A minibinder against the TPA1/OFD1 prolyl 3,4-dihydroxylase N-terminal domain

This site asks a binder to satisfy the backbone hydrogen bonds of an exposed strand edge while covering greasy side chains bordered by charges. The target is a prolyl 3,4-dihydroxylase TPA1/OFD1 N-terminal domain-containing protein from Mitsuaria sp. TWR114.

Target sequence: MRWMADDAFLSRMRELSGDPEINGVFAQATMYSRGNFLTTHDDHVDREDRRIAYVINLTPRWRPDWGGMLHFTAEDGSVLDTFFPHFNSMSLFTVPQRHFVSYVPPFAMAERQAITGWLIAA

Starting binder, 73 residues: QQKYIKVRIRRKKNGDFYIQIDFRNLSLEEAIAALEEEEEDDDDDDDGFSYRIIIVPADMSFDGLIEILKSVR

Co-folded model of the target and the binder:
């Protein structure tokens, strides 16, 4: 996590997004176990300090029928894209964007583990 | 032997994006297969939004990668 707070990294993220106000990072460890899910939302909060969401995937082996995947949706509810949580992959997306994390069924044999959070303008 | 990484990117007309960088190194053969497989998933209902698969050398600098991603439309 500390390299994401590096000014060099944040400067490049400002360039990529076109958002000159990005100046920090919030990080948390997340885990989706059997029975977990996240219903559709867009990460927006009233302060609007969240600018880019990120996920660093840390589960060594995952299977598509174990759910726990990041699904981006259109306003009509259709799924635009799905990101499989490949070990050693990083997802980045601008806030707000509609997305959900699919249900992890009782037969999943692992937990989806990640470092997640936001690049922020605080 | 040269290794590669795969990046998936979709950039919307309003400037929003989502990106996945897969740091698992690929052989040339694996990289070609990834491009061929993703091209079969073309969605004609995609109202003008671009979806791209980009294969780059695994030893490309992060700065170089960001410059490429900035140019995707």
């Amino acid at each position: 996590m500390r390299w994401m707070a590096d000014d060099a990294f944040l400067s490049r993220m400002r360039e990529l997004s076109g958002d000159p106000e990005i100046n920090g990072v919030f990080a948390q460890a997340t885990m989706y176990s059997r029975g977990n899910f996240l219903t559709t939302h867009d990460d927006h909060v009233d302060r609007e300090d969240r600018r880019i969401a990120y996920v660093i995937n840390l589960t060594p082996r995952w299977r598509p029928d174990w759910g726990g995947m990041l699904h981006f949706t259109a306003e009509d509810g259709s799924v635009l894209d799905t990101f499989f949580p490949h070990f050693n992959s990083m997802s980045l997306f601008t806030v707000p964007q509609r997305h959900f994390v699919s249900y992890v069924p009782p037969f999943a044999m692992a937990e989806r583990q990640a470092i997640t959070g936001w690049l922020i303008a605080a | 032997q040269q290794k590669y990484i795969k990046v998936r990117i979709r950039r919307k007309k309003n400037g929003d994006f989502y990106i996945q960088i897969d740091f698992r190194n690929l052989s040339l053969e694996e990289a070609i297969a990834a491009l061929e497989e993703e091209e079969e998933d073309d969605d004609d209902d995609d109202d003008g939004f671009s979806y791209r698969i980009i294969i780059v050398p695994a030893d490309m600098s992060f700065d170089g990668l960001i410059e490429i991603l900035k140019s995707v439309r």

All structures and changes in binding here are computed, and none is confirmed by measurement. The binder's second strand pairs with the target's backbone at M90, L92 and T94, and its second helix lies against the target helix bearing R12 and L16. Mutations are always in the binder. Each trial is compared with the parent sequence, meaning the best design so far.

Trial 1. Y18->R replaces a second-strand tyrosine that rests on target F72, F83 and F93 and hydrogen-bonds to target D81. The predicted verdict is improved binding, and the mutation is carried forward. Arginine keeps all three aromatic contacts, forms a salt bridge with D81 and hydrogen-bonds to target Q97. Its long stem and charged tip probably suit an aromatic patch with an acidic rim.

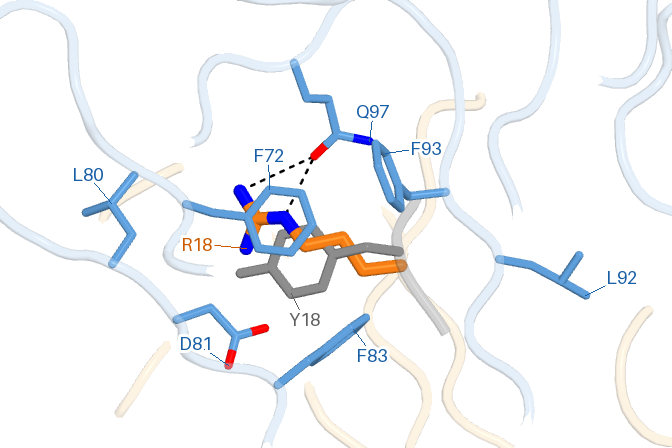
Y18->R beside target F72, D81, F83, F93 and Q97, with the old side chain gray, the new one orange and target residues blue. Dashes in these pictures mark polar contacts in a single prediction; some don't hold up in repeat predictions, and the text doesn't count them.

Trial 2. R11->V shortens a first-strand residue that only grazes target L16. Against the target, this makes for about the same predicted binding, so the parent sequence stays. Valine makes no lasting contact, suggesting that this position contributes little.

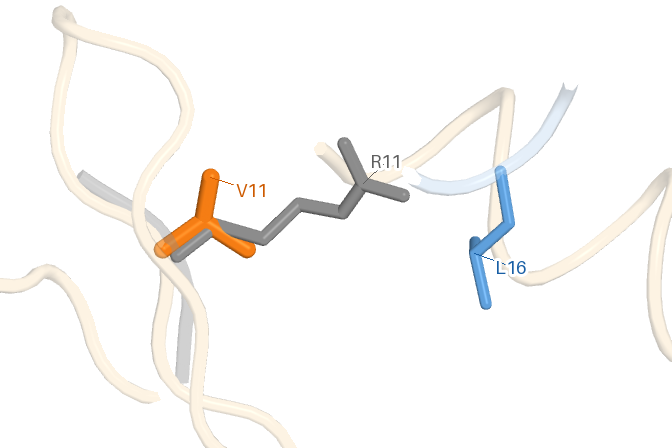
R11->V near target L16.

Trial 3. R11->Q and L69->Q alter a strand residue and a helix residue, both at the fringe of target L16. I read the prediction as a large loss for binding. Binder Q69 reaches L16 and Q11 finds no stable partner, while salt bridges to target D81 and R12 disappear elsewhere. A polar group beside leucine may be costly, but neither mutation is tested alone.

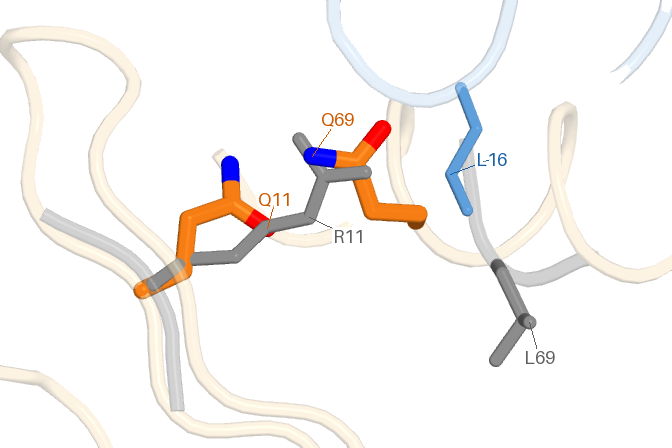
L69->Q and R11->Q near target L16.

Trial 4. F17->M and R18->K change neighbors on the pairing strand. The phenylalanine nestles among target L16, S17, I52, L92, F93 and T94, and the arginine links target D81 and Q97. Binding is likely far weaker than the parent sequence's. Methionine keeps the backbone bonds but loses I52, L92 and F93, while lysine keeps the salt bridge without the Q97 hydrogen bond. An underfilled pocket and a simpler charged tip could both contribute.

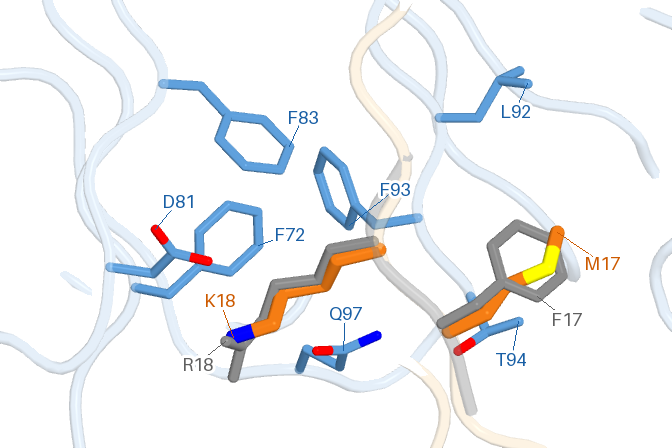
F17->M and R18->K among target F72, D81, F83, L92, F93, T94 and Q97.

Trial 5. R8->S, R24->I and D63->L remove, respectively, a salt bridge to target D81, a hydrogen bond to target H86 and a salt bridge to target R12. The computed verdict is essentially unchanged binding, and none is kept. Serine loses contact and isoleucine only skims H86, but leucine lies against target A8, F9 and R12. New nonpolar contact may offset the lost polar bonds.

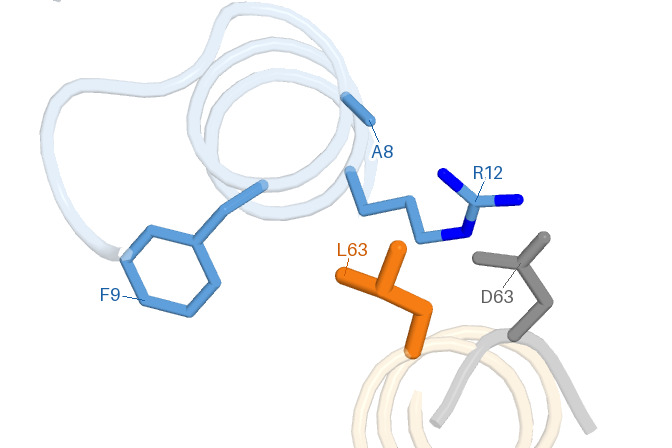
D63->L beside target A8, F9 and R12.

Trial 6. F17->Y, R18->E and R24->N alter the pocket phenylalanine and the arginines that engage target D81 and H86. Together they make for a much worse predicted binder. Tyrosine loses target L16, I52, L92 and F93, glutamate puts a negative charge beside D81, and asparagine bonds to the backbone of target F87. A hydroxyl ill suited to a greasy pocket and charge repulsion are both plausible causes.

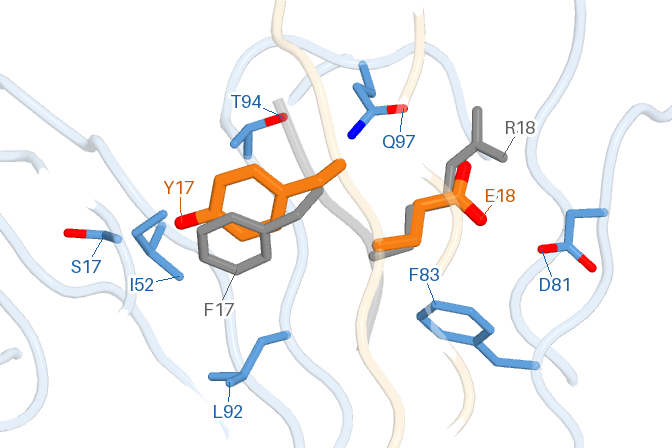
F17->Y and R18->E among target S17, I52, D81, F83, L92, T94 and Q97.

Trial 7. G15->S, D16->E and D63->Y change a glycine that brushes target T94, an aspartate that hydrogen-bonds to it, and the helix partner of target R12. I see the modelled result as a non-event, and the parent sequence stands. Serine touches target S17, glutamate drops the T94 bond, and tyrosine covers target A8, F9 and R12. Again, packing at position 63 may compensate for lost bonds.

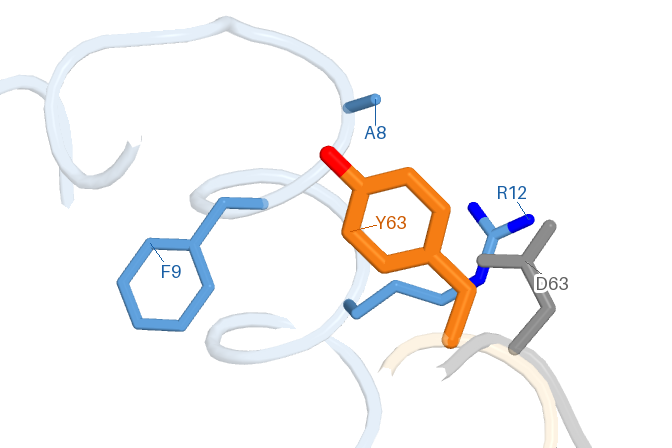
D63->Y against target A8, F9 and R12.

Trial 8. I19->V trims a strand residue touching target L16, and D47->Y replaces a loop residue resting on target L80. Binding is likely stronger than the parent sequence's, and both are carried forward. Valine gives up L16 but keeps its backbone pairing with target L92. Tyrosine spreads over target A74, D76 and L80 and hydrogen-bonds to D76 and S78. That wider footprint could explain the gain, though the two mutations are never separated.

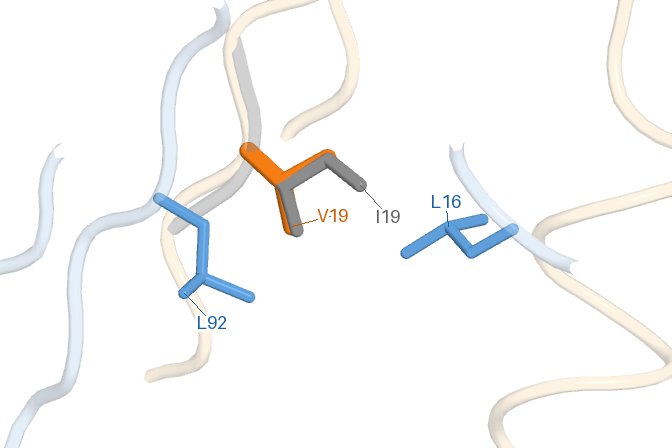
I19->V near target L16 and L92.

Trial 9. F23->Y, R24->L and D63->T change residues that bond to target N88's backbone, H86 and R12, respectively. The predicted verdict is reduced binding. All three still touch their partners, but their hydrogen bonds and salt bridge are gone, as is binder R8's bridge to target D81. Unlike leucine or tyrosine at position 63, threonine adds no new packing, which may leave these losses unpaid.

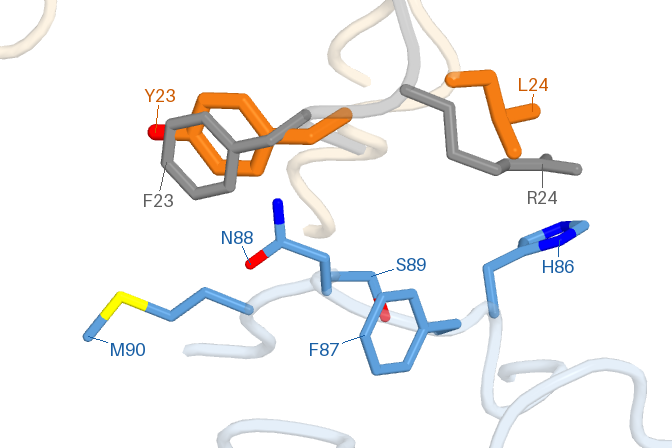
F23->Y and R24->L beside target H86, F87, N88, S89 and M90.

Trial 10. D16->L removes the aspartate that hydrogen-bonds to target T94. This makes for a worse binder in the model. Leucine leans on target Q97 instead, and binder R8 loses target D81 and F83. Since glutamate also dropped the T94 bond in trial 7 without a net cost, losing the acidic character may matter more than losing that bond.

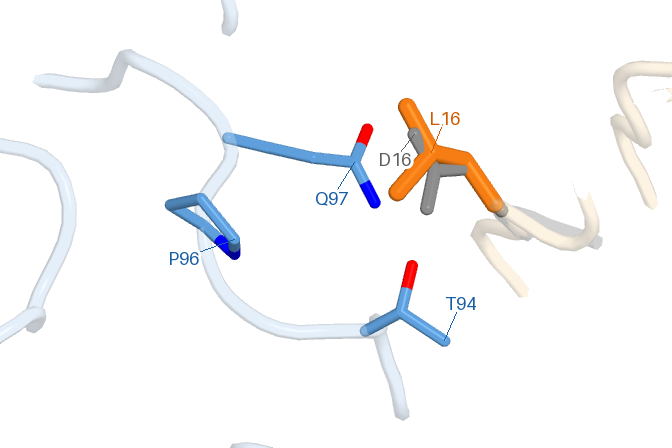
D16->L near target T94, P96 and Q97.

Trial 11. R18->K and R24->K exchange the arginines that hydrogen-bond to target Q97 and H86. I read this as a predicted loss for binding. Binder K18 retains the aromatic contacts and the bridge to target D81 but not the Q97 bond, while K24 leaves H86 and only brushes target N88. Charge alone seems insufficient, perhaps because lysine lacks arginine's flat, branched hydrogen-bonding tip.

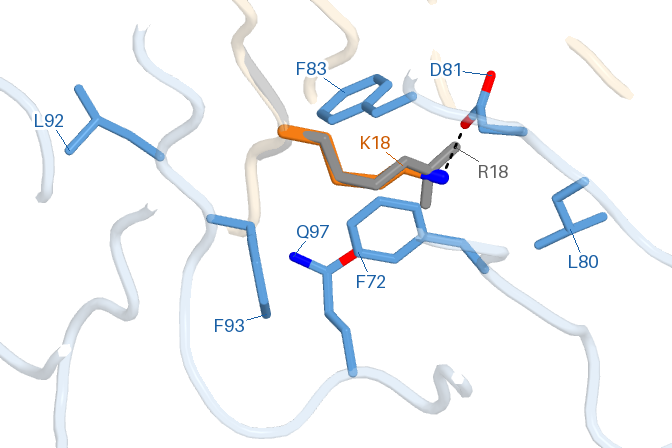
R18->K among target F72, D81, F83, F93 and Q97.

Trial 12. F49->W, I53->L and I66->V change a loop residue grazing target L80 and Q97, a third-strand residue away from the target, and a helix residue touching target R12, M13 and L16. Binding is expected to exceed the parent sequence's, and all three are carried forward. Tryptophan settles against Q97, leucine stays out of contact, and valine keeps only R12. These contacts do not clearly explain the gain.

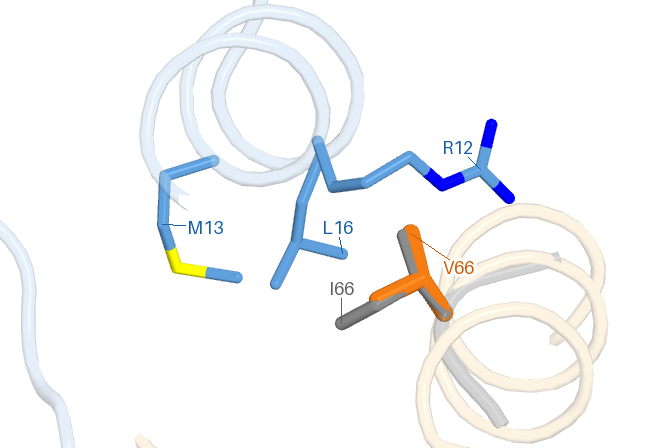
I66->V near target R12, M13 and L16.

Trial 13. Q20->T shortens a strand residue that touches target F83 and bonds to target S91 and the F84 backbone, while D22->Y enlarges one that skirts target H86, N88 and S89. The computed verdict is little change, so neither is kept. Threonine holds only S91, and tyrosine meets H86 as binder R24 lets go of it. This looks like an even trade.

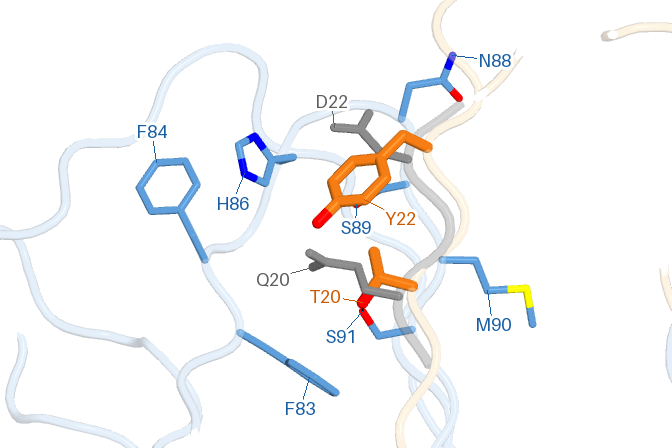
Q20->T and D22->Y near target F83, F84, H86, N88, S89 and S91.

Trial 14. Q20->T and D22->Y, at the same sites near target F83 and H86, are joined by E40->G in a loop with no lasting target contact. The set makes for about the same predicted binding as the parent sequence, which remains. The previous exchange of contacts recurs and glycine engages nothing, so position 40 appears unimportant here.

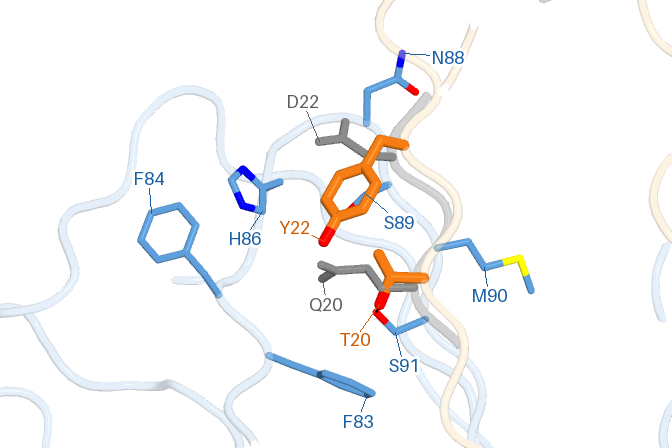
Q20->T and D22->Y beside target F83, F84, H86, N88, S89 and S91.

Trial 15. D16->K reverses the charge on target T94's partner, and Q20->T again shortens the residue bonded to target F84 and S91. I see a modelled loss for binding. Lysine bonds to the backbone of target P96, threonine touches target F83 and S91 without hydrogen bonds, and binder F17 loses target L16, L92 and F93. Disturbed pocket packing is a plausible cause, though neither mutation is isolated.

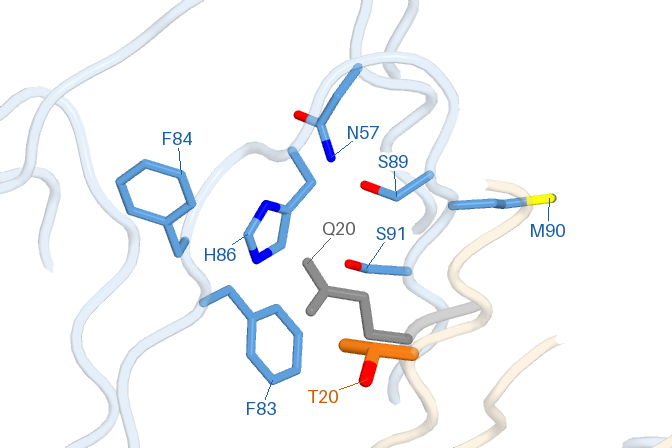
Q20->T near target F83, F84 and S91.

Trial 16. I9->M changes a first-strand residue with no stable target contact. Binding likely equals that of the parent sequence, which is retained. Methionine just reaches target L16, probably too lightly to matter.

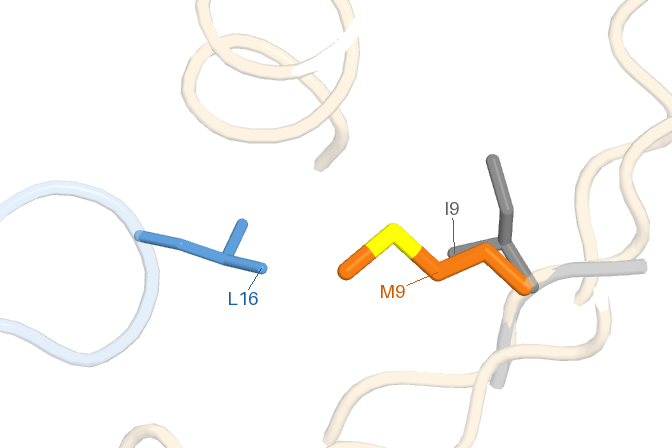
I9->M near target L16.

Trial 17. F62->W enlarges a helix residue lying on target F9, R12 and M13. The predicted verdict is roughly unchanged binding, and the mutation is not adopted. Tryptophan adds target W3 and M90, but binder D63 and E67 each lose a polar bond to R12, which may cancel the benefit.

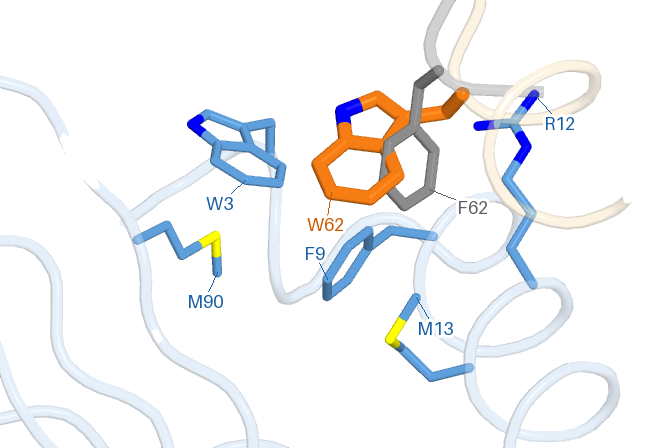
F62->W among target W3, F9, R12, M13 and M90.

The best design comes from trial 12 and carries Y18->R, I19->V, D47->Y, F49->W, I53->L and I66->V. It is predicted to bind far better than the start, with a confidently modelled interface.

Final sequence: QQKYIKVRIRRKKNGDFRVQIDFRNLSLEEAIAALEEEEEDDDDDDYGWSYRLIIVPADMSFDGLVEILKSVR

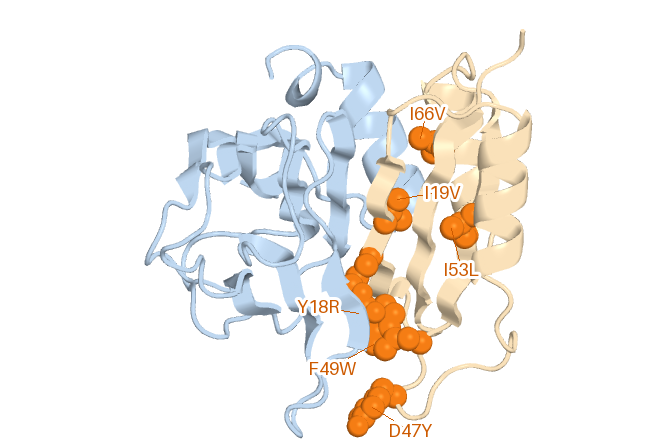
The final complex, with the target pale blue, the binder pale orange and side chains that differ from the start as orange spheres.

The predictions favor a binder strand paired with target M90, L92 and T94, presenting phenylalanine at 17 to the pocket around target I52 and L92. At 18 they favor arginine, which spans the aromatic patch and reaches target D81 and Q97. Binder position 16 appears to want an acid. Tyrosine at 47, beside target D76 and S78, and tryptophan at 49, beside Q97, belong to favorable combinations, though their separate effects are unknown. On the binder helix, either phenylalanine or tryptophan serves at 62, and 63 seems to accept a salt bridge to target R12 or broader packing.

The predictions argue against leucine at binder position 16. With less certainty, because these came in combinations, they also disfavor lysine at 16, methionine or tyrosine at 17, lysine or glutamate at 18, and glutamine at 69.